# Minibinder variants against DUF1269 domain-containing family protein

Target sequence: MSPFTYGPVELHLVGFGTGDPDPQAVGALRELVDSSLLRLLDLVVVSRSESGELTTQEPGEGPQDWGLGDLEPAETGLTGDEDIEELAASLEPGTSGLVVAFELVYARTLAQRLAAAGGSVLRTERIPAPVVNELLDAAAKE

Starting binder: GLREIVEIFAENLRKAAPLVDRPPAPLVLFALQEMRDLVAEAYEQLKGRASEETRRAAERLIAEYDYWIARLEAILRQ

All structures and binding outcomes described here were computed, not measured.

## The helical faces and connecting loop

The first candidate, I5L+N12D, changed two residues in binder helix 1: I5 had rested against target L110 and R113, and N12 against target L37. The pair was a predicted setback for binding, so the starting binder remained the parent sequence, the best so far and the basis for further replacements. No reliable bound structure emerged, possibly because a charge suited the surroundings of L37 poorly.

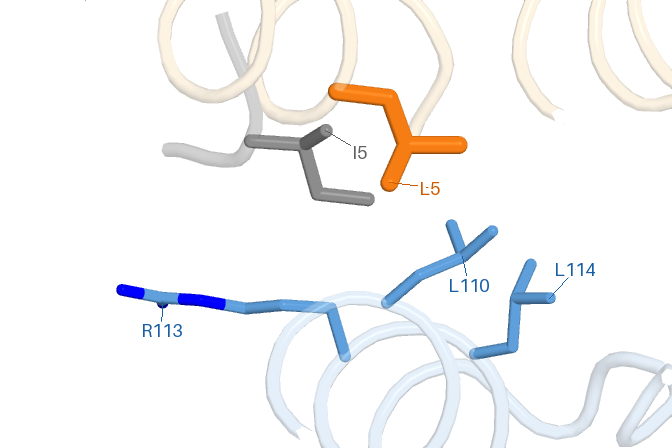
Binder I5L near target L110, R113 and L114, with the old side chain gray, the new one orange and target residues blue. Dashes in these pictures mark polar contacts in a single prediction; the description keeps to bonds found in a majority of the models.

F9V+L38Q altered one residue each in binder helices 1 and 2. Both had touched target Y106 and L110, and binder L38 also met target A107. The candidate was expected to grip less firmly than the parent sequence. Its placement was uncertain, but both replacements plausibly reduced hydrophobic cover over one patch.

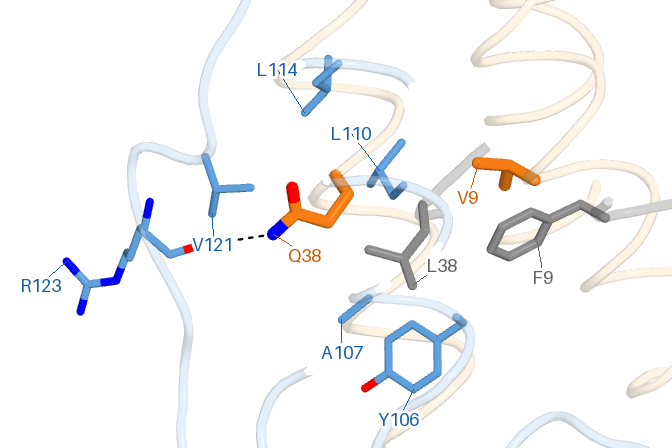
Binder F9V+L38Q beside target Y106, A107 and L110.

F9Y+F30L replaced the ring against target Y106 and L110, along with a helix 2 ring lying on target strand residues E10, H12 and L104. The change decreased predicted affinity and left the binding geometry unresolved. Either burying a hydroxyl or losing a flat aromatic face could have been responsible.

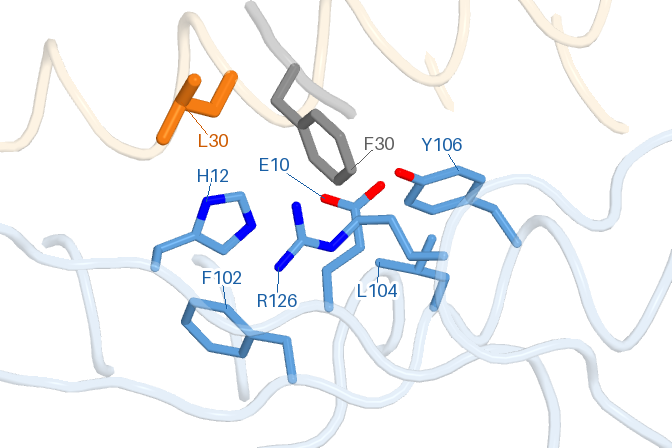
Binder F30L beside target E10, H12, F102 and L104.

G1V+E41F changed the binder's first residue and a helix 2 glutamate, which had only grazed target A117 and L122, respectively. Together they were computed to hinder binding. The complex could not be modelled reliably, so contacts offered no explanation.

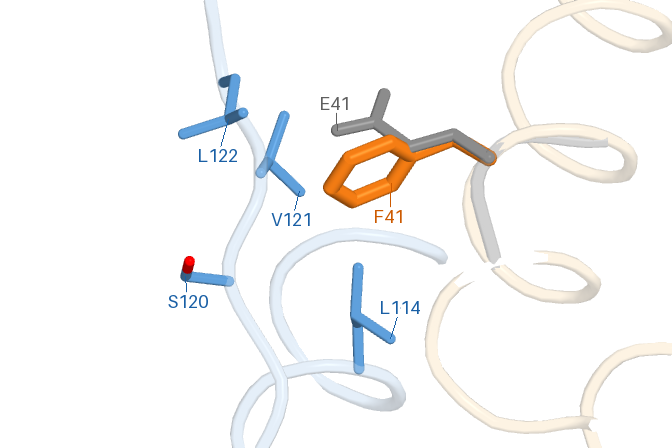
Binder E41F, overlaid on the parent sequence's pose, near target L114, V121 and L122.

In I8Q+F9W, the original helix 1 neighbours had covered target T109 and R113 (from I8) and Y106 and L110 (from F9). The predicted grip was weaker than that of the parent sequence. No dependable arrangement was found; tryptophan may have been too bulky, though its effect was not isolated.

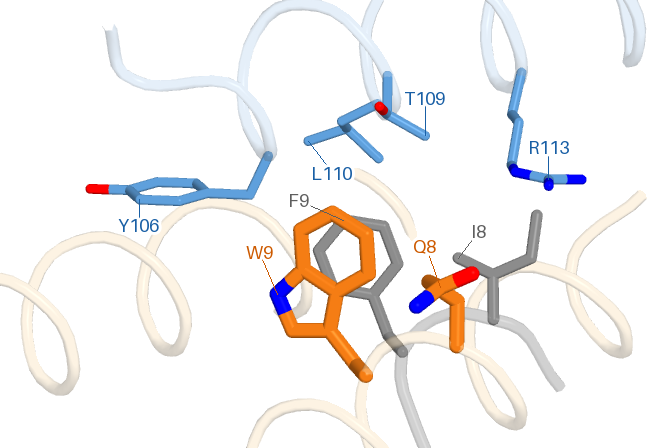
Binder I8Q+F9W facing target Y106, T109, L110 and R113.

L27N+L38Y removed two helix 2 leucines, the first against target H12, L32 and F102, the second against target Y106, A107 and L110. Computed affinity fell, and the binder had no clear docking position. A polar amide among hydrophobic groups, or crowding by tyrosine, might explain this.

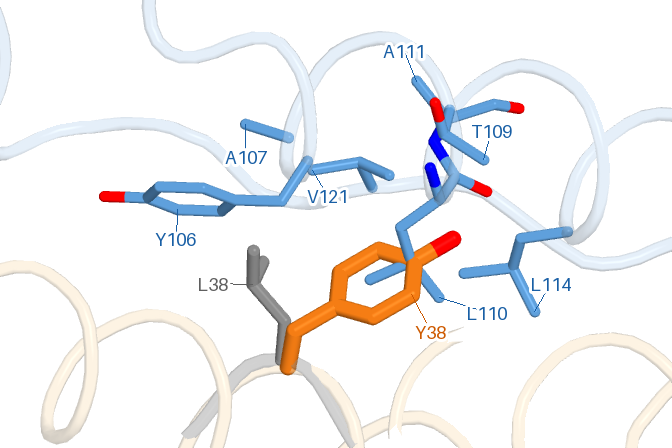
Binder L38Y, overlaid on the parent sequence's pose, near target Y106, A107 and L110.

P24M+A31G changed a loop proline that brushed target A25, A28 and L29, and a helix 2 alanine that scarcely reached target Y106. This was a modelled setback, with no trustworthy interface. Both replacements could have made the backbone more flexible and harder to hold in place.

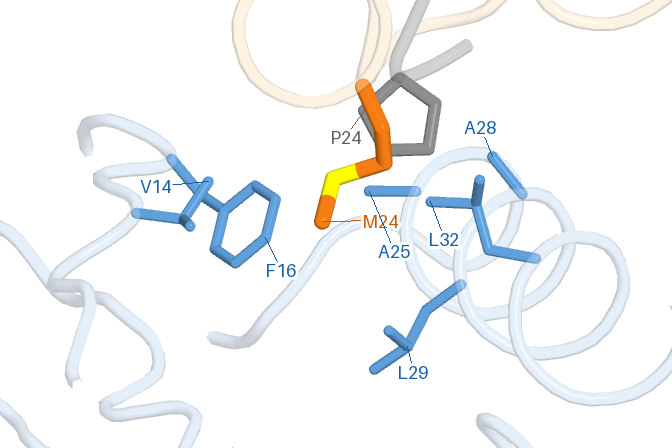
Binder P24M near target A25, A28 and L29.

L38M alone replaced the helix 2 leucine seated on target Y106, A107 and L110. The candidate was predicted to hold the target less firmly. Its contacts remained uncertain, but the result suggested that compact, branched leucine fitted better than flexible methionine, consistent with the candidates carrying glutamine or tyrosine there.

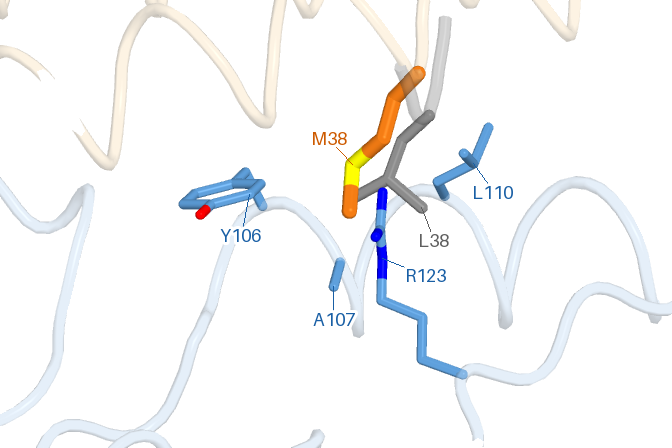
Binder L38M beside target Y106, A107 and L110.

K15V+F30L removed a helix 1 lysine that touched target S35 and hydrogen-bonded to its backbone, plus the ring on target E10, H12 and L104. Predicted affinity decreased, and no convincing complex emerged. Valine's side chain cannot donate that hydrogen bond, although losing the ring may also have mattered.

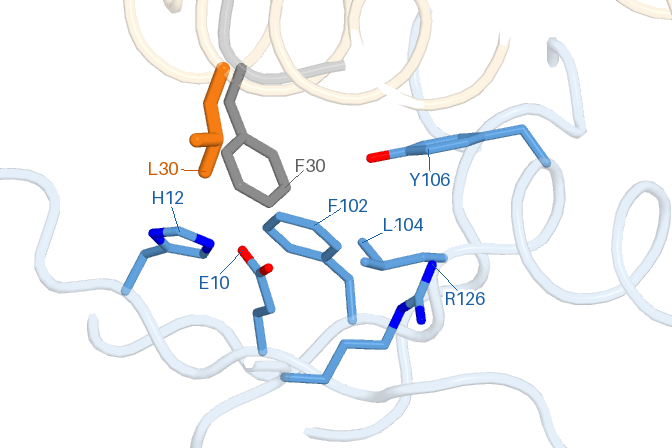
Binder F30L with target E10, H12, F102 and L104.

I8F enlarged the helix 1 residue lying against target T109 and R113. In this binder it was a predicted setback, leaving the starting sequence still the parent. With the bound orientation in doubt, the cause was unclear.

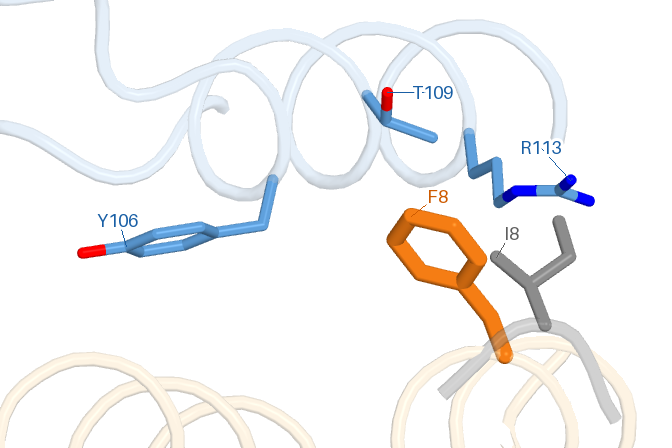
Binder I8F near target Y106, T109 and R113.

## Helix 2 around target Y106

A31V added two methyl groups to the helix 2 alanine that had just skimmed target Y106. The candidate was predicted to grip far more firmly and became the parent sequence. V31 nestled against target L32, L38 and Y106, while binder L27 gained contact with target L29. Valine probably filled a hydrophobic hollow that alanine, and glycine even more so, left open.

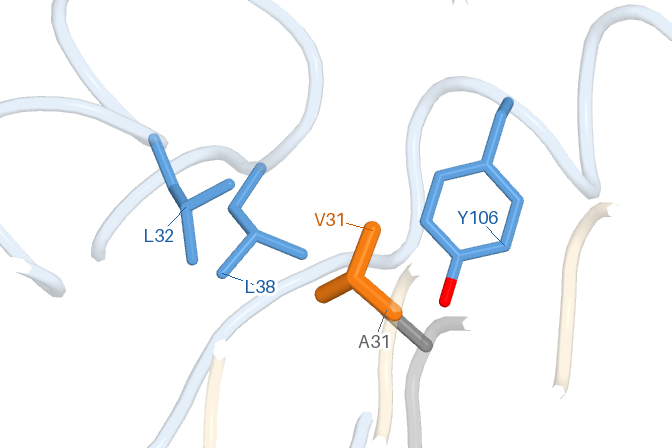
Binder A31V among target L32, L38 and Y106.

E34D shortened a helix 2 glutamate resting on target Y106. Computed affinity was essentially unaltered, and the replacement was not kept. D34 still touched target Y106, hydrogen-bonded to it and formed a salt bridge with target R126. The cost of stripping water from these polar groups may have offset the new bonds.

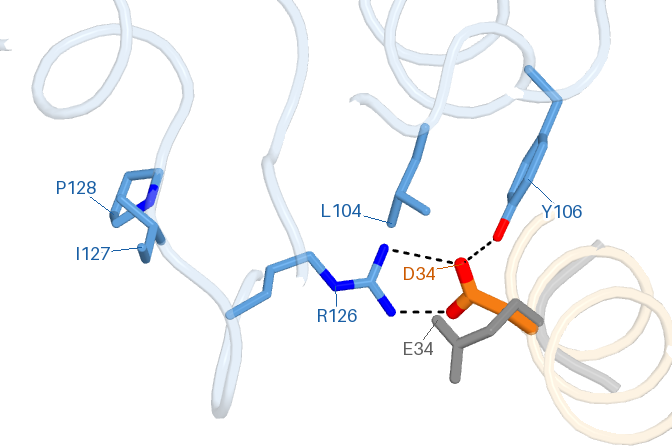
Binder E34D near target Y106 and R126.

N12I+M35V changed residues in helices 1 and 2 that both touched target L37, with M35 also meeting target Y106. The pair was a large predicted setback and was dropped. The binder could not be placed with confidence; short, branched valine perhaps lacked methionine's reach, though N12I could have contributed.

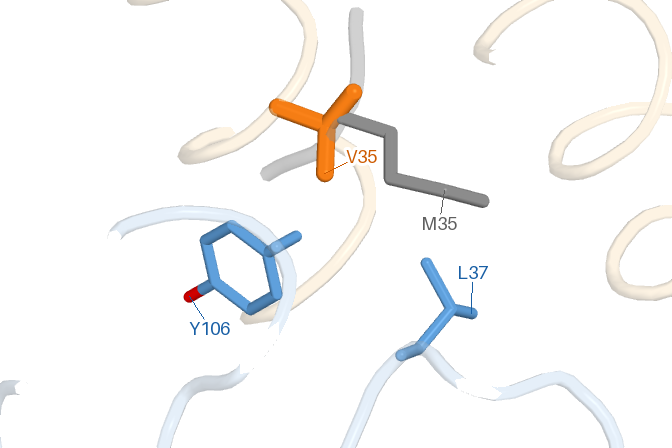
Binder M35V beside target L37 and Y106.

E4K+M35Q reversed a helix 1 charge paired with target R113 and replaced the methionine against target L37 and Y106. The modelled grip was far weaker than that of the parent sequence, which was retained. No reliable structure was available to distinguish two plausible causes, repulsion from R113 and a polar amide at a hydrophobic contact.

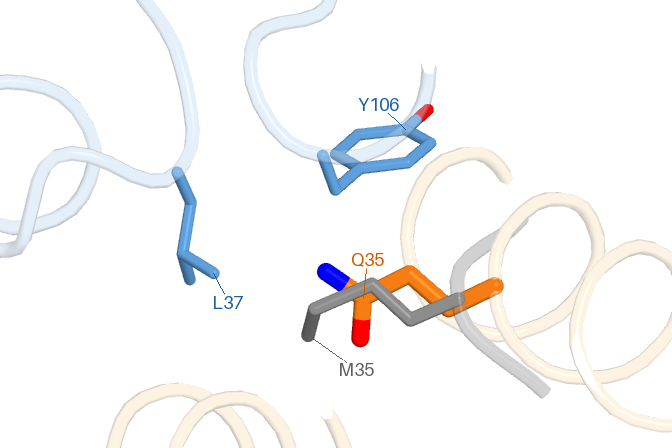
Binder M35Q beside target L37 and Y106.

E34M removed the charge from the helix 2 residue on target Y106. It sharply decreased predicted affinity and was set aside. M34 still lay against Y106, but binder E4 and Q45 lost their packing against target R113 and L114, respectively. Since aspartate was tolerated, a negative charge near the target's arginines may have helped orient the binder.

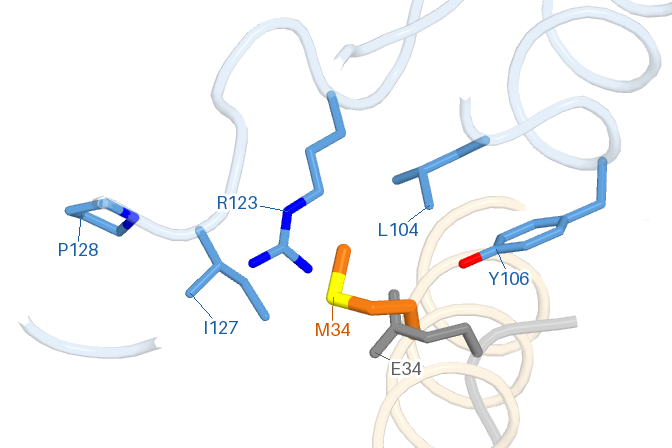
Binder E34M near target Y106, R123 and I127.

## Helix 1 and the loop beside target Q24

I8F+P23H changed the helix 1 isoleucine on target T109 and R113, and a binder loop proline touching target Q24. The pair improved predicted binding and joined V31 in the parent sequence.

H23 hydrogen-bonded to target Q24 and E31 and lay against G27, A28 and E31, while F8 added target Y106 to that position's contacts. Binder L27 reached target L38, I5 shifted from target R113 to L114, and E4 lost its packing and salt bridge with R113. Histidine's bonds were a plausible source of the gain, as I8F alone had fared worse. However, that earlier candidate lacked V31, so neither replacement could be credited separately.

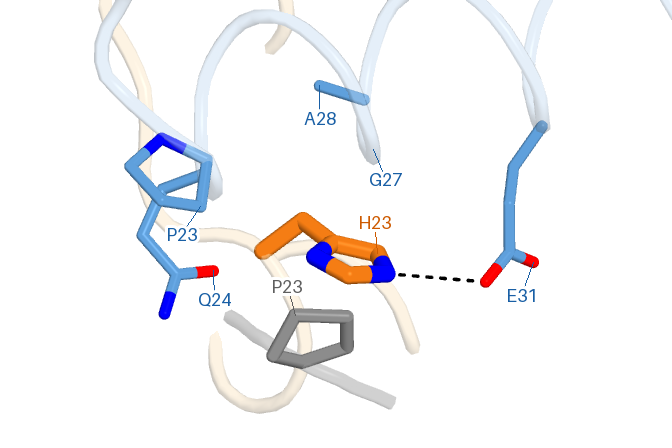
Binder P23H beside target Q24, G27, A28 and E31.

F8D+P24R replaced the ring on target Y106, T109 and R113, and the loop proline that now grazed target Q24. The candidate was expected to grip about as firmly as the parent sequence and was not adopted. D8 formed a salt bridge with target R113, while R24 found no lasting partner. Binder E4 and I5 regained contact with R113, and H23 lost its packing against target E31. Charge pairing may have compensated for the missing ring.

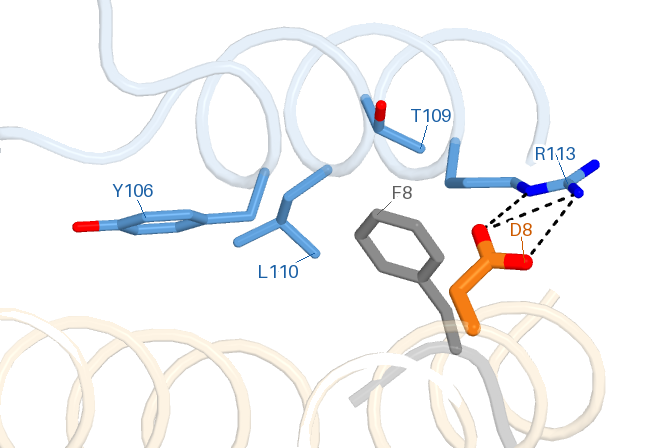
Binder F8D near target Y106, T109 and R113.

## The whole interface

The best design carried I8F+P23H+A31V. It had a confidently modelled interface and was predicted to bind far better than the starting binder.

Final sequence: GLREIVEFFAENLRKAAPLVDRHPAPLVLFVLQEMRDLVAEAYEQLKGRASEETRRAAERLIAEYDYWIARLEAILRQ

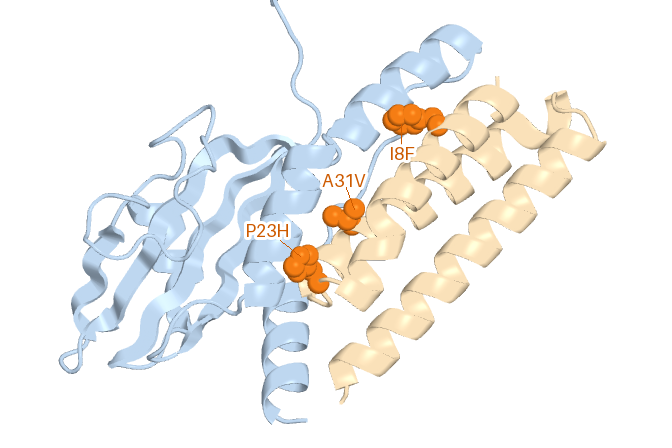
The final complex, with the target pale blue, the binder pale orange and side chains that differ from the start shown as orange spheres.

The predictions favored a well-filled hydrophobic centre, most clearly valine at binder position 31 against target L32, L38 and Y106. Around it, binder F9, M35 and L38 covered target Y106, I5 and L46 met target L114, and L27 and F30 reached the target's strands. Leucine was preferred to methionine at position 38, while support for retaining I5, F9, L27, F30 and M35 came only from paired replacements.

At the edges, the predictions favored an acidic residue at binder position 34. The best design also offered polar partners to the target: K15 for the S35 backbone, R22 for E31, and H23 for Q24 and E31. Position 8 depended on context, accommodating a ring or an acid alongside other replacements. The predictions argued against swapping the acid at position 34 for a hydrophobic chain and, less directly, against shrinking the central hydrophobic side chains or making them polar.